The target, UDP-N-acetylbacillosamine N-acetyltransferase from Fusobacterium perfoetens: MDHDCVIADYTHISIGAHVAGTVNIGECTWIGAGAIVCNNLSICAECMIGAGALVLRNIIDSGTYIGVPAKLKE

The starting design, an 89-residue minibinder: PAKLSKKEKKNLRQVLHAMVEGDNFDLLAAFFKNFLPEEEAERITAKFRRIYEAYGGKIGDAIEKMLEVLEEMAANSPELRRMLDAVGQ

The two are predicted to dock like this:
């Protein structure tokens, strides 16, 4: 796997978001304003990462993740 | 109030460990900038880097000191208190 980020089609990385090194982002995934994705993580397709959310773990199930640390919204 | 709940401490330990272990202080600054003016966010981040360095690899002890500092600062910062409330969710 490359050490650089892989950003798939139809993604959106909002203003103020920080995506650290070696991050993979699946297609149709949205990274909210000010959200932070720590390094060496993968986020699967069709996710919404809420504004200001802090992603500390791989995200393998599509859905909406919010909070610090980011967790699946129910 | 200024005291950190058990849940807030648990979440903050995860956040701080992730940020400092990987030398991700730029990410820590970005995190604080979501709640604080840029200059203050940078100042706090520099303080936490110095704490980390002072503890000479004892990451757990450094993080506990950082939590104490956050409690003290939150007593006088509504913005930081809001950050702590959000982390407790």
């Amino acid at each position: 796997m490359d050490h650089d980020c892989v950003i798939a089609d139809y993604t959106h990385i909002s203003i103020g978001a920080h995506v650290a090194g070696t991050v993979n982002i699946g297609e149709c995934t949205w990274i909210g304003a000010g959200a932070i994705v720590c390094n060496n993580l993968s986020i699967c397709a069709e996710c919404m990462i809420g504004a200001g959310a802090l992603v500390l773990r791989n995200i393998i199930d599509s859905g909406t993740y919010i909070g610090v640390p980011a967790k699946l919204k129910e | 109030p200024a005291k950190l709940s058990k849940k807030e401490k648990k979440n903050l330990r995860q956040v701080l460990h992730a940020m400092v272990e990987g030398d991700n202080f730029d990410l820590l600054a970005a995190f604080f900038k979501n709640f604080l003016p840029e200059e203050e966010a940078e100042r706090i981040t520099a303080k936490f880097r110095r704490i980390y360095e002072a503890y000479g690899g004892k990451i757990g002890d450094a993080i506990e000191k950082m939590l104490e500092v956050l409690e003290e600062m939150a007593a006088n910062s509504p913005e930081l208190r809001r950050m702590l409330d959000a982390v407790g969710q």

The site lay in target loops, where nonpolar A20, I36, C38, L54, L56, V68 and P69 were accompanied by polar H18, N39 and R57. All structures and binding effects described here were computed, not measured.

In binder helix 1, N11 rested on target P69, while V15 and M19 met target L54. In helix 2, L27 lay against target A20 and C38, A30 against target H18, and F31 against target L54 and V68, which V87 of helix 5 also touched. Binder N24, in a loop, hydrogen-bonded to target N39, and binder N34, in helix 2, to the backbone of target G34.

## Variant 1: positions 31 and 87

With F to E at position 31 and V to L at position 87, the binder was predicted to bind far less tightly than the starting design. Both original residues had touched target V68, and the variant could not be placed reliably. A charged glutamate among nonpolar side chains was a plausible cause, though the swaps were not separated.

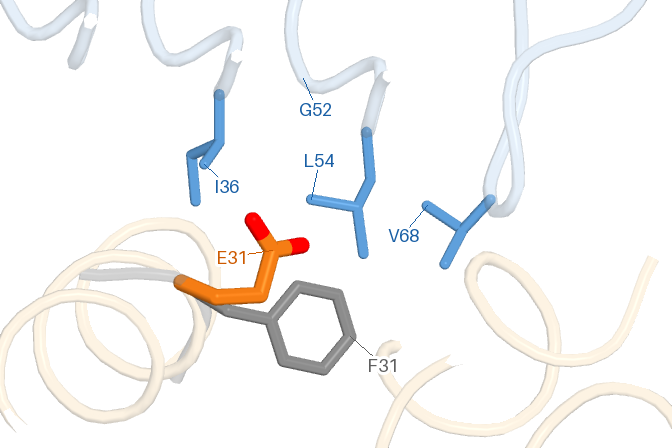
F to E at position 31, overlaid on the earlier pose, with the old side chain gray, the new one orange, and target I36, L54 and V68 blue. These views use one predicted model apiece and draw its polar contacts as dashes; some don't hold up in repeat predictions, and the text doesn't count them.

## Variant 2: positions 18, 24 and 34

Predicted binding after A to H at position 18, N to S at position 24 and N to Y at position 34 was worse than that of the running best. Binder A18 had only grazed target L56, but both asparagines had made hydrogen bonds. The pose was uncertain, so loss of those bonds remained an inference.

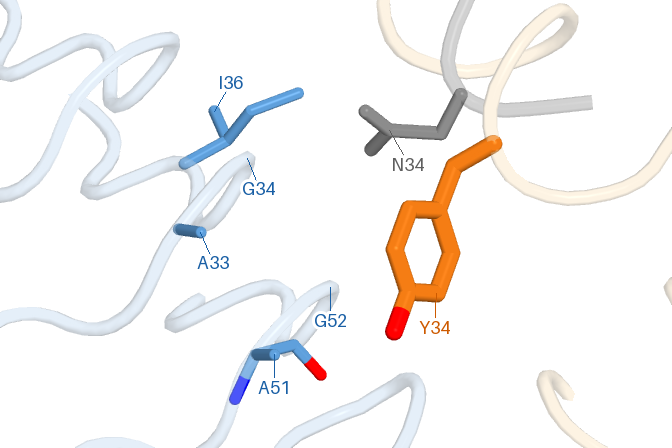
N to Y at position 34, near target G34, I36 and G52.

## Variant 3: positions 14, 15 and 31

On swapping Q to L at position 14, V to I at position 15 and F to E at position 31, modelled binding deteriorated sharply. No dependable pose emerged. Binder Q14 had brushed target L56 and P69, and V15 had met target L54, but suspicion fell mainly on the glutamate shared with variant 1.

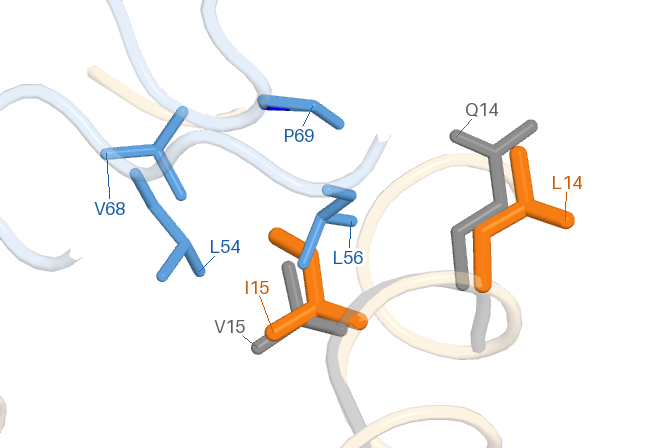
V to I at position 15 and Q to L at position 14, overlaid on the earlier pose beside target L54, L56, V68 and P69.

## Variant 4: positions 31 and 87

Computed affinity after F to I at position 31 and V to Y at position 87 stood far below that of the running best. The binder's placement became unclear although no charge had been added. Branched isoleucine or bulky tyrosine may have fitted poorly around target V68, which both original residues had contacted.

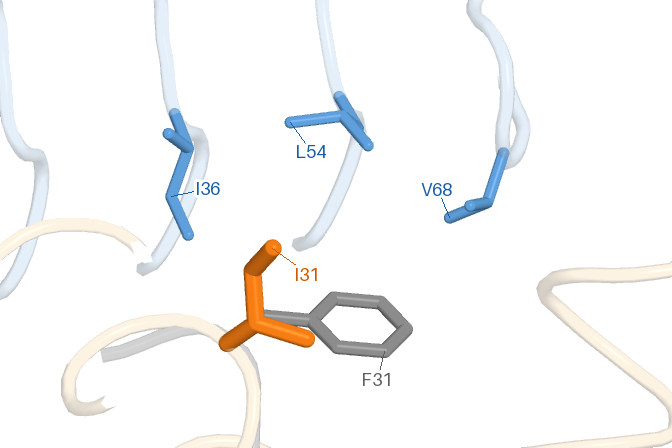
F to I at position 31, with target I36, L54 and V68.

## Variant 5: positions 15 and 34

Swapping V to I at position 15 and N to K at position 34 made predicted binding weaker. The new contacts could not be established. Isoleucine preserved the nonpolar character of the residue facing target L54, so replacing the amide bonded to target G34 seemed the likelier cost.

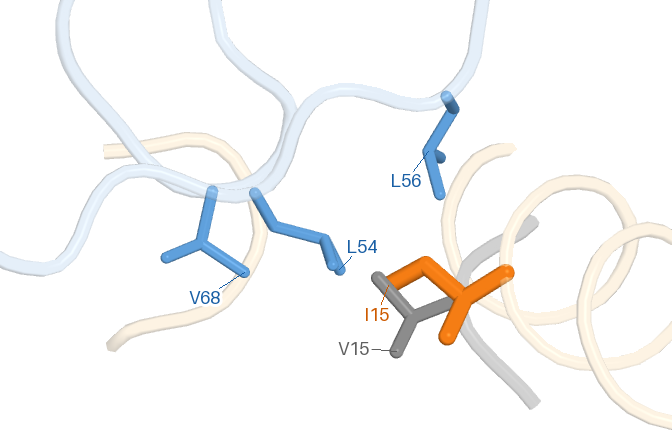
V to I at position 15, with target L54, L56 and V68.

## Variant 6: positions 14 and 24

With Q to L at position 14 and N to D at position 24, the binder was expected to bind much less tightly. It had no trustworthy pose. Aspartate lacks asparagine's side-chain hydrogen-bond donor, which target N39 may have needed, but the leucine replacing a light contact with target L56 and P69 could also have mattered.

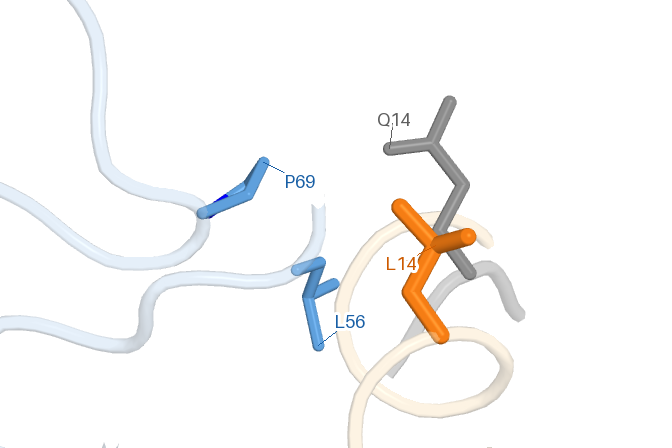
Q to L at position 14, beside target L56 and P69.

## Variant 7: positions 19, 30 and 34

Modelled binding after M to I at position 19, A to T at position 30 and N to S at position 34 was far worse than that of the running best, still the starting design. The old residues had contacted target L54, H18 and G34, respectively. Serine may have been too short for the backbone hydrogen bond, but the unresolved pose left the cause open.

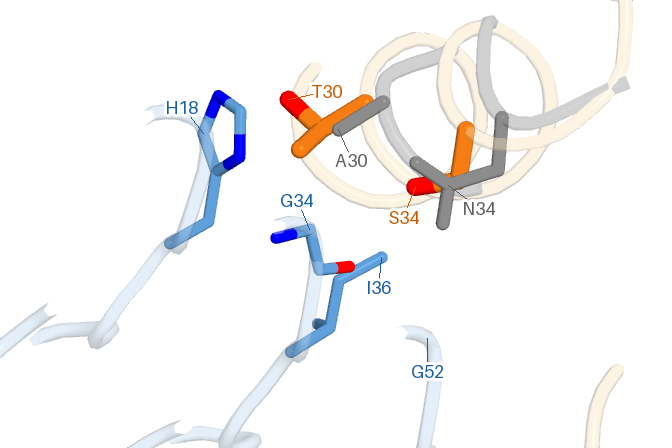
N to S at position 34 and A to T at position 30, overlaid on the earlier pose near target H18, G34 and I36.

## Variant 8: positions 15 and 31

After V to I at position 15 and F to L at position 31, predicted binding improved, and this variant became the running best. Binder I15, one carbon larger than valine, kept target L54 and reached V68. Binder L31 kept target V68 and exchanged L54 for I36. Elsewhere, binder Q14 settled against target L56, and binder G88 formed a backbone-to-backbone hydrogen bond with target V68. Together, the two aliphatic side chains seemed to fit this nonpolar patch better.

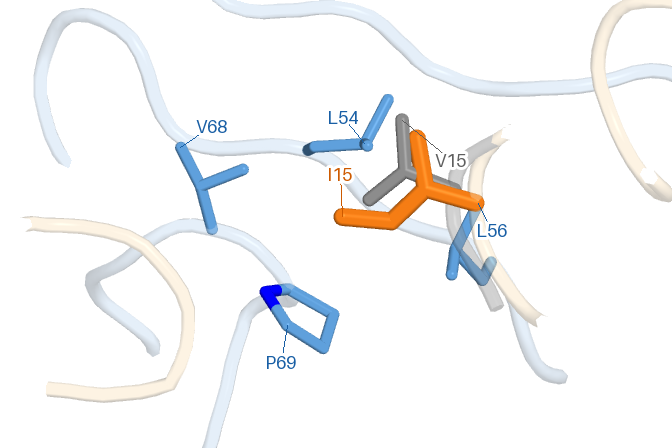
V to I at position 15, among target L54, L56, V68 and P69.

## Variant 9: positions 31 and 35

Predicted affinity after L to E at position 31 and F to Y at position 35 stood far below that of the new running best. Binder L31 had covered target I36 and V68, whereas F35 had scarcely reached the latter. Glutamate at 31 again coincided with an unreliable pose, consistent with a penalty for burying charge.

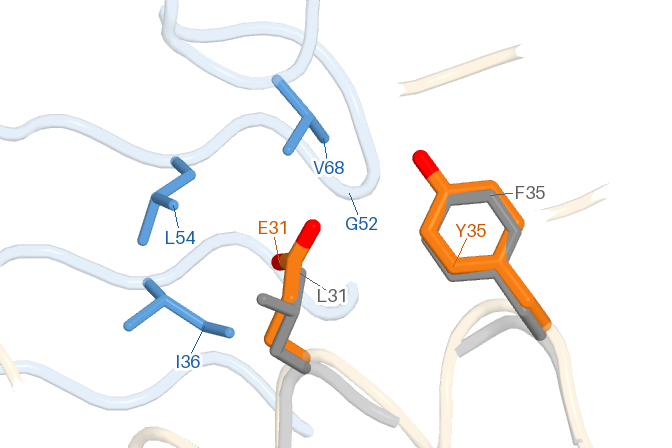
L to E at position 31 and F to Y at position 35, overlaid on the earlier pose by target I36, L54 and V68.

## Variant 10: positions 34 and 76

Swapping N to K at position 34 and N to S at position 76 made computed binding much weaker, with no convincing placement. Binder N76, in helix 4, had made no lasting target contact. As in variant 5, this pointed toward the hydrogen bond with target G34, which a long, flexible lysine might not reproduce.

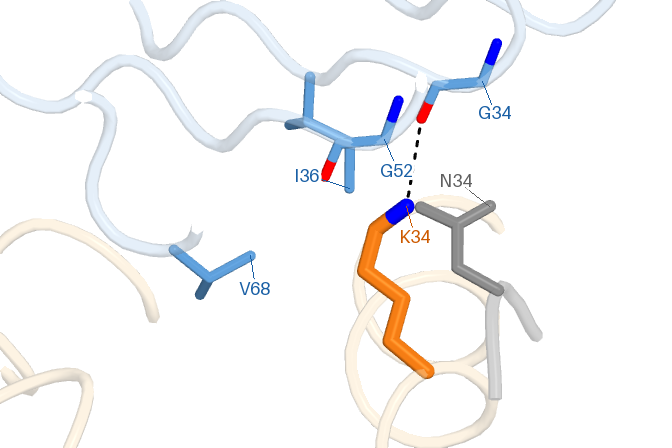
N to K at position 34, near target G34, I36 and G52.

## Variant 11: positions 14, 18 and 30

With Q to D at position 14, A to S at position 18 and A to V at position 30, the binder was predicted to bind less tightly. Binder D14 gained a salt bridge to target R57 but gave up packing against L56. Binder S18 still skimmed target L56, and V30 retained target H18 and I36. The lost packing may have outweighed the charge pair, though the other swaps could have contributed.

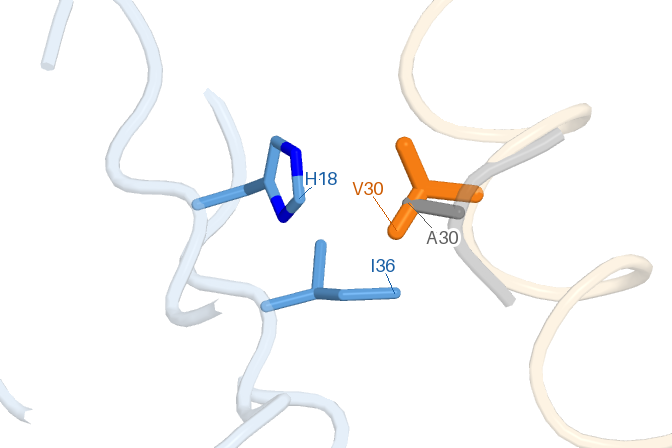
A to V at position 30, with target H18 and I36.

## Variant 12: positions 18 and 30

Computed binding after A to Q at position 18 and A to E at position 30 was far worse than that of the running best. Binder A18 had only brushed target L56, while A30 had nestled against target H18 and I36. A long, charged side chain may not have fitted there, but no firm pose was available to check.

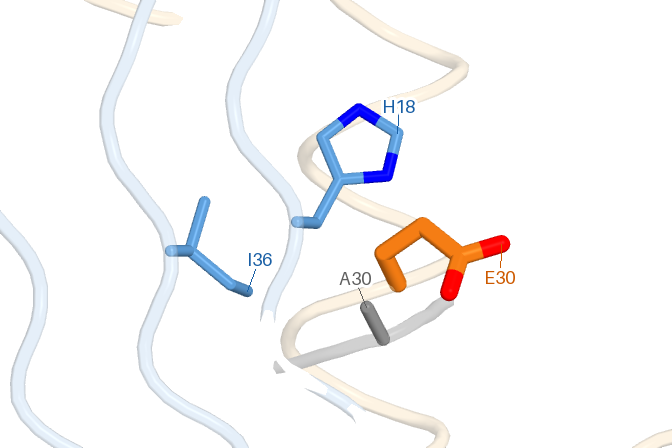
A to E at position 30, with target H18 and I36.

## Variant 13: positions 27 and 31

On swapping L to F at position 27 and L to N at position 31, predicted binding deteriorated greatly and the pose became doubtful. The two leucines had together covered target A20, I36, C38 and V68. A ring at 27 may have crowded that surface, and a polar amide at 31 probably suited it poorly.

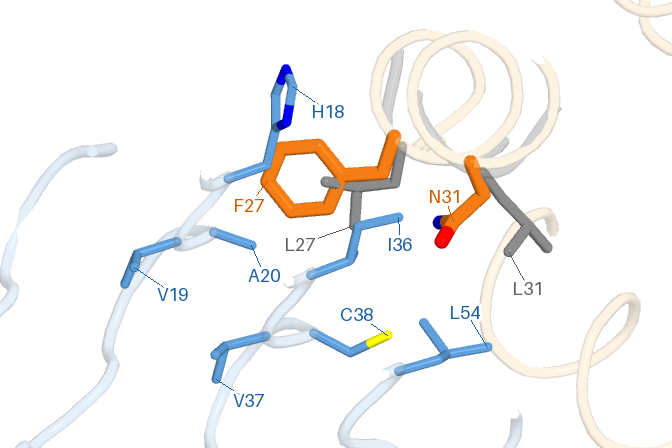
L to F at position 27 and L to N at position 31, overlaid on the earlier pose near target A20, I36, C38 and L54.

## Variant 14: positions 14 and 18

Modelled affinity after Q to E at position 14 and A to V at position 18 stood above that of the running best, and both swaps were carried forward. Binder E14 formed a salt bridge with target R57 while staying against L56. Its extra methylene plausibly allowed both contacts, where aspartate had managed only the bridge. Binder V18 pressed against target C38 and L56, adding nonpolar contact where alanine had offered little. At target V68, binder V87 regained its packing and G88 lost its hydrogen bond.

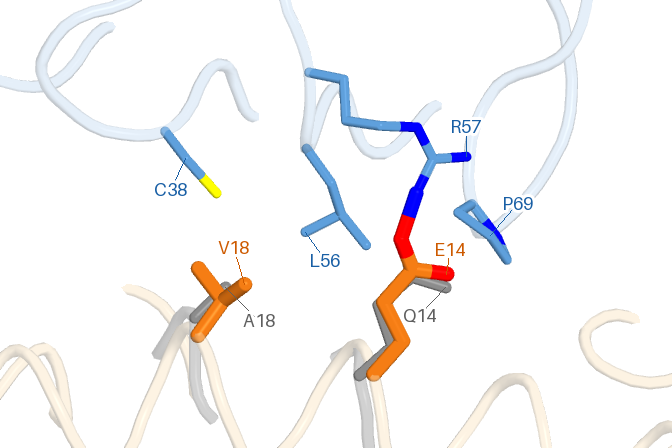
Q to E at position 14 and A to V at position 18, with target C38, L56 and R57.

## Variant 15: positions 18 and 34

Swapping V to F at position 18 and N to D at position 34 made predicted binding far weaker. Binder F18 kept target C38 and L56, but D34 lost the hydrogen bond to target G34, and L27 lost its hold on target I36. Aspartate cannot donate a side-chain hydrogen bond to a backbone carbonyl, which offered one explanation; displacement by the larger ring offered another.

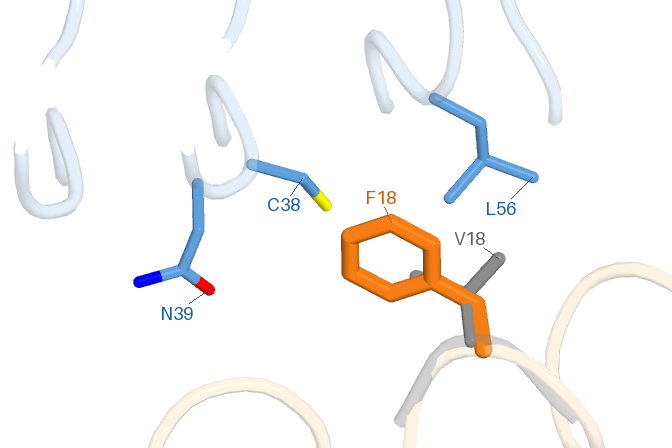
V to F at position 18, beside target C38, N39 and L56.

## Variant 16: positions 19, 35 and 52

With M to L at position 19, F to Y at position 35 and Y to G at position 52, the binder was predicted to bind more tightly, and all three swaps were kept. Binder L19 gave up methionine's contact with target L54 and only grazed C38. Binder position 35 still brushed target V68, and position 52, in helix 3, still had no consistent target contact. Binder I15 gained target P69, while V18 lost target C38. These contacts did not readily explain the gain.

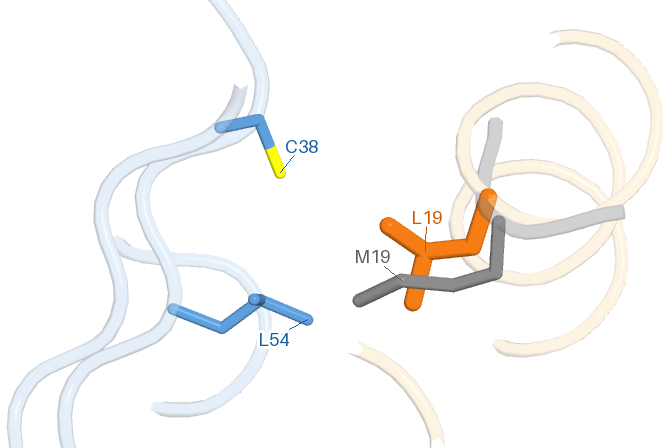
M to L at position 19, with target C38 and L54.

## Variant 17: positions 31 and 86

Predicted binding after L to I at position 31 and A to K at position 86 was far worse than that of the running best. Binder L31 had rested on target V68, whereas I31 met target I36 and L54. Binder V87 also left target V68, although G88 recovered its backbone bond there and position 86 remained marginal. Lost packing around target V68 may have been the cost, though neither swap was tested alone.

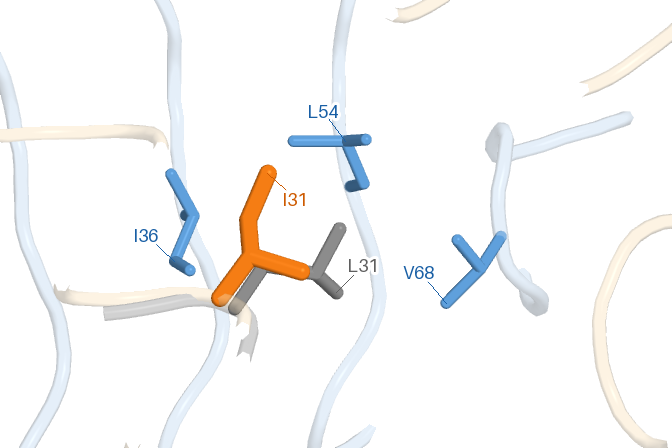
L to I at position 31, among target I36, L54 and V68.

## The final design and what the target favored

Variant 16 was the overall best, predicted to bind far better than the start. It carried E14, I15, V18, L19, L31, Y35 and G52.

Its sequence: PAKLSKKEKKNLREILHVLVEGDNFDLLAALFKNYLPEEEAERITAKFRRIGEAYGGKIGDAIEKMLEVLEEMAANSPELRRMLDAVGQ

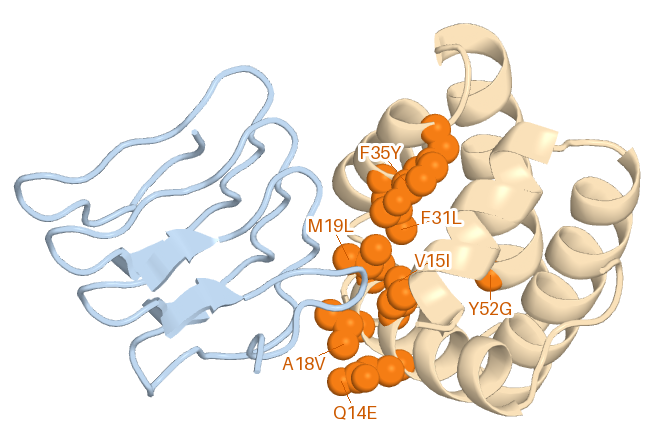
The whole final complex, with the target pale blue, the binder pale orange and side chains differing from the start as orange spheres.

Because swaps always came in groups, single-position preferences remained inferences. The predictions favored modestly sized aliphatic side chains on the binder: I15 against target L54, V68 and P69; V18 against target L56; L27 against target A20, I36 and C38; small A30 against target H18 and I36; and L31 and V87 against target V68. Among polar residues, they favored E14, long enough to reach both target L56 and R57, and the amides of N24 and N34, bonded to target N39 and G34. Binder N11 stayed on target P69 but was never varied.

The predictions disfavored variants with glutamate, asparagine or even isoleucine at binder position 31, larger residues at 30, aromatic rings at 18, 27 or 87, or any tested replacement for the asparagines at 24 and 34.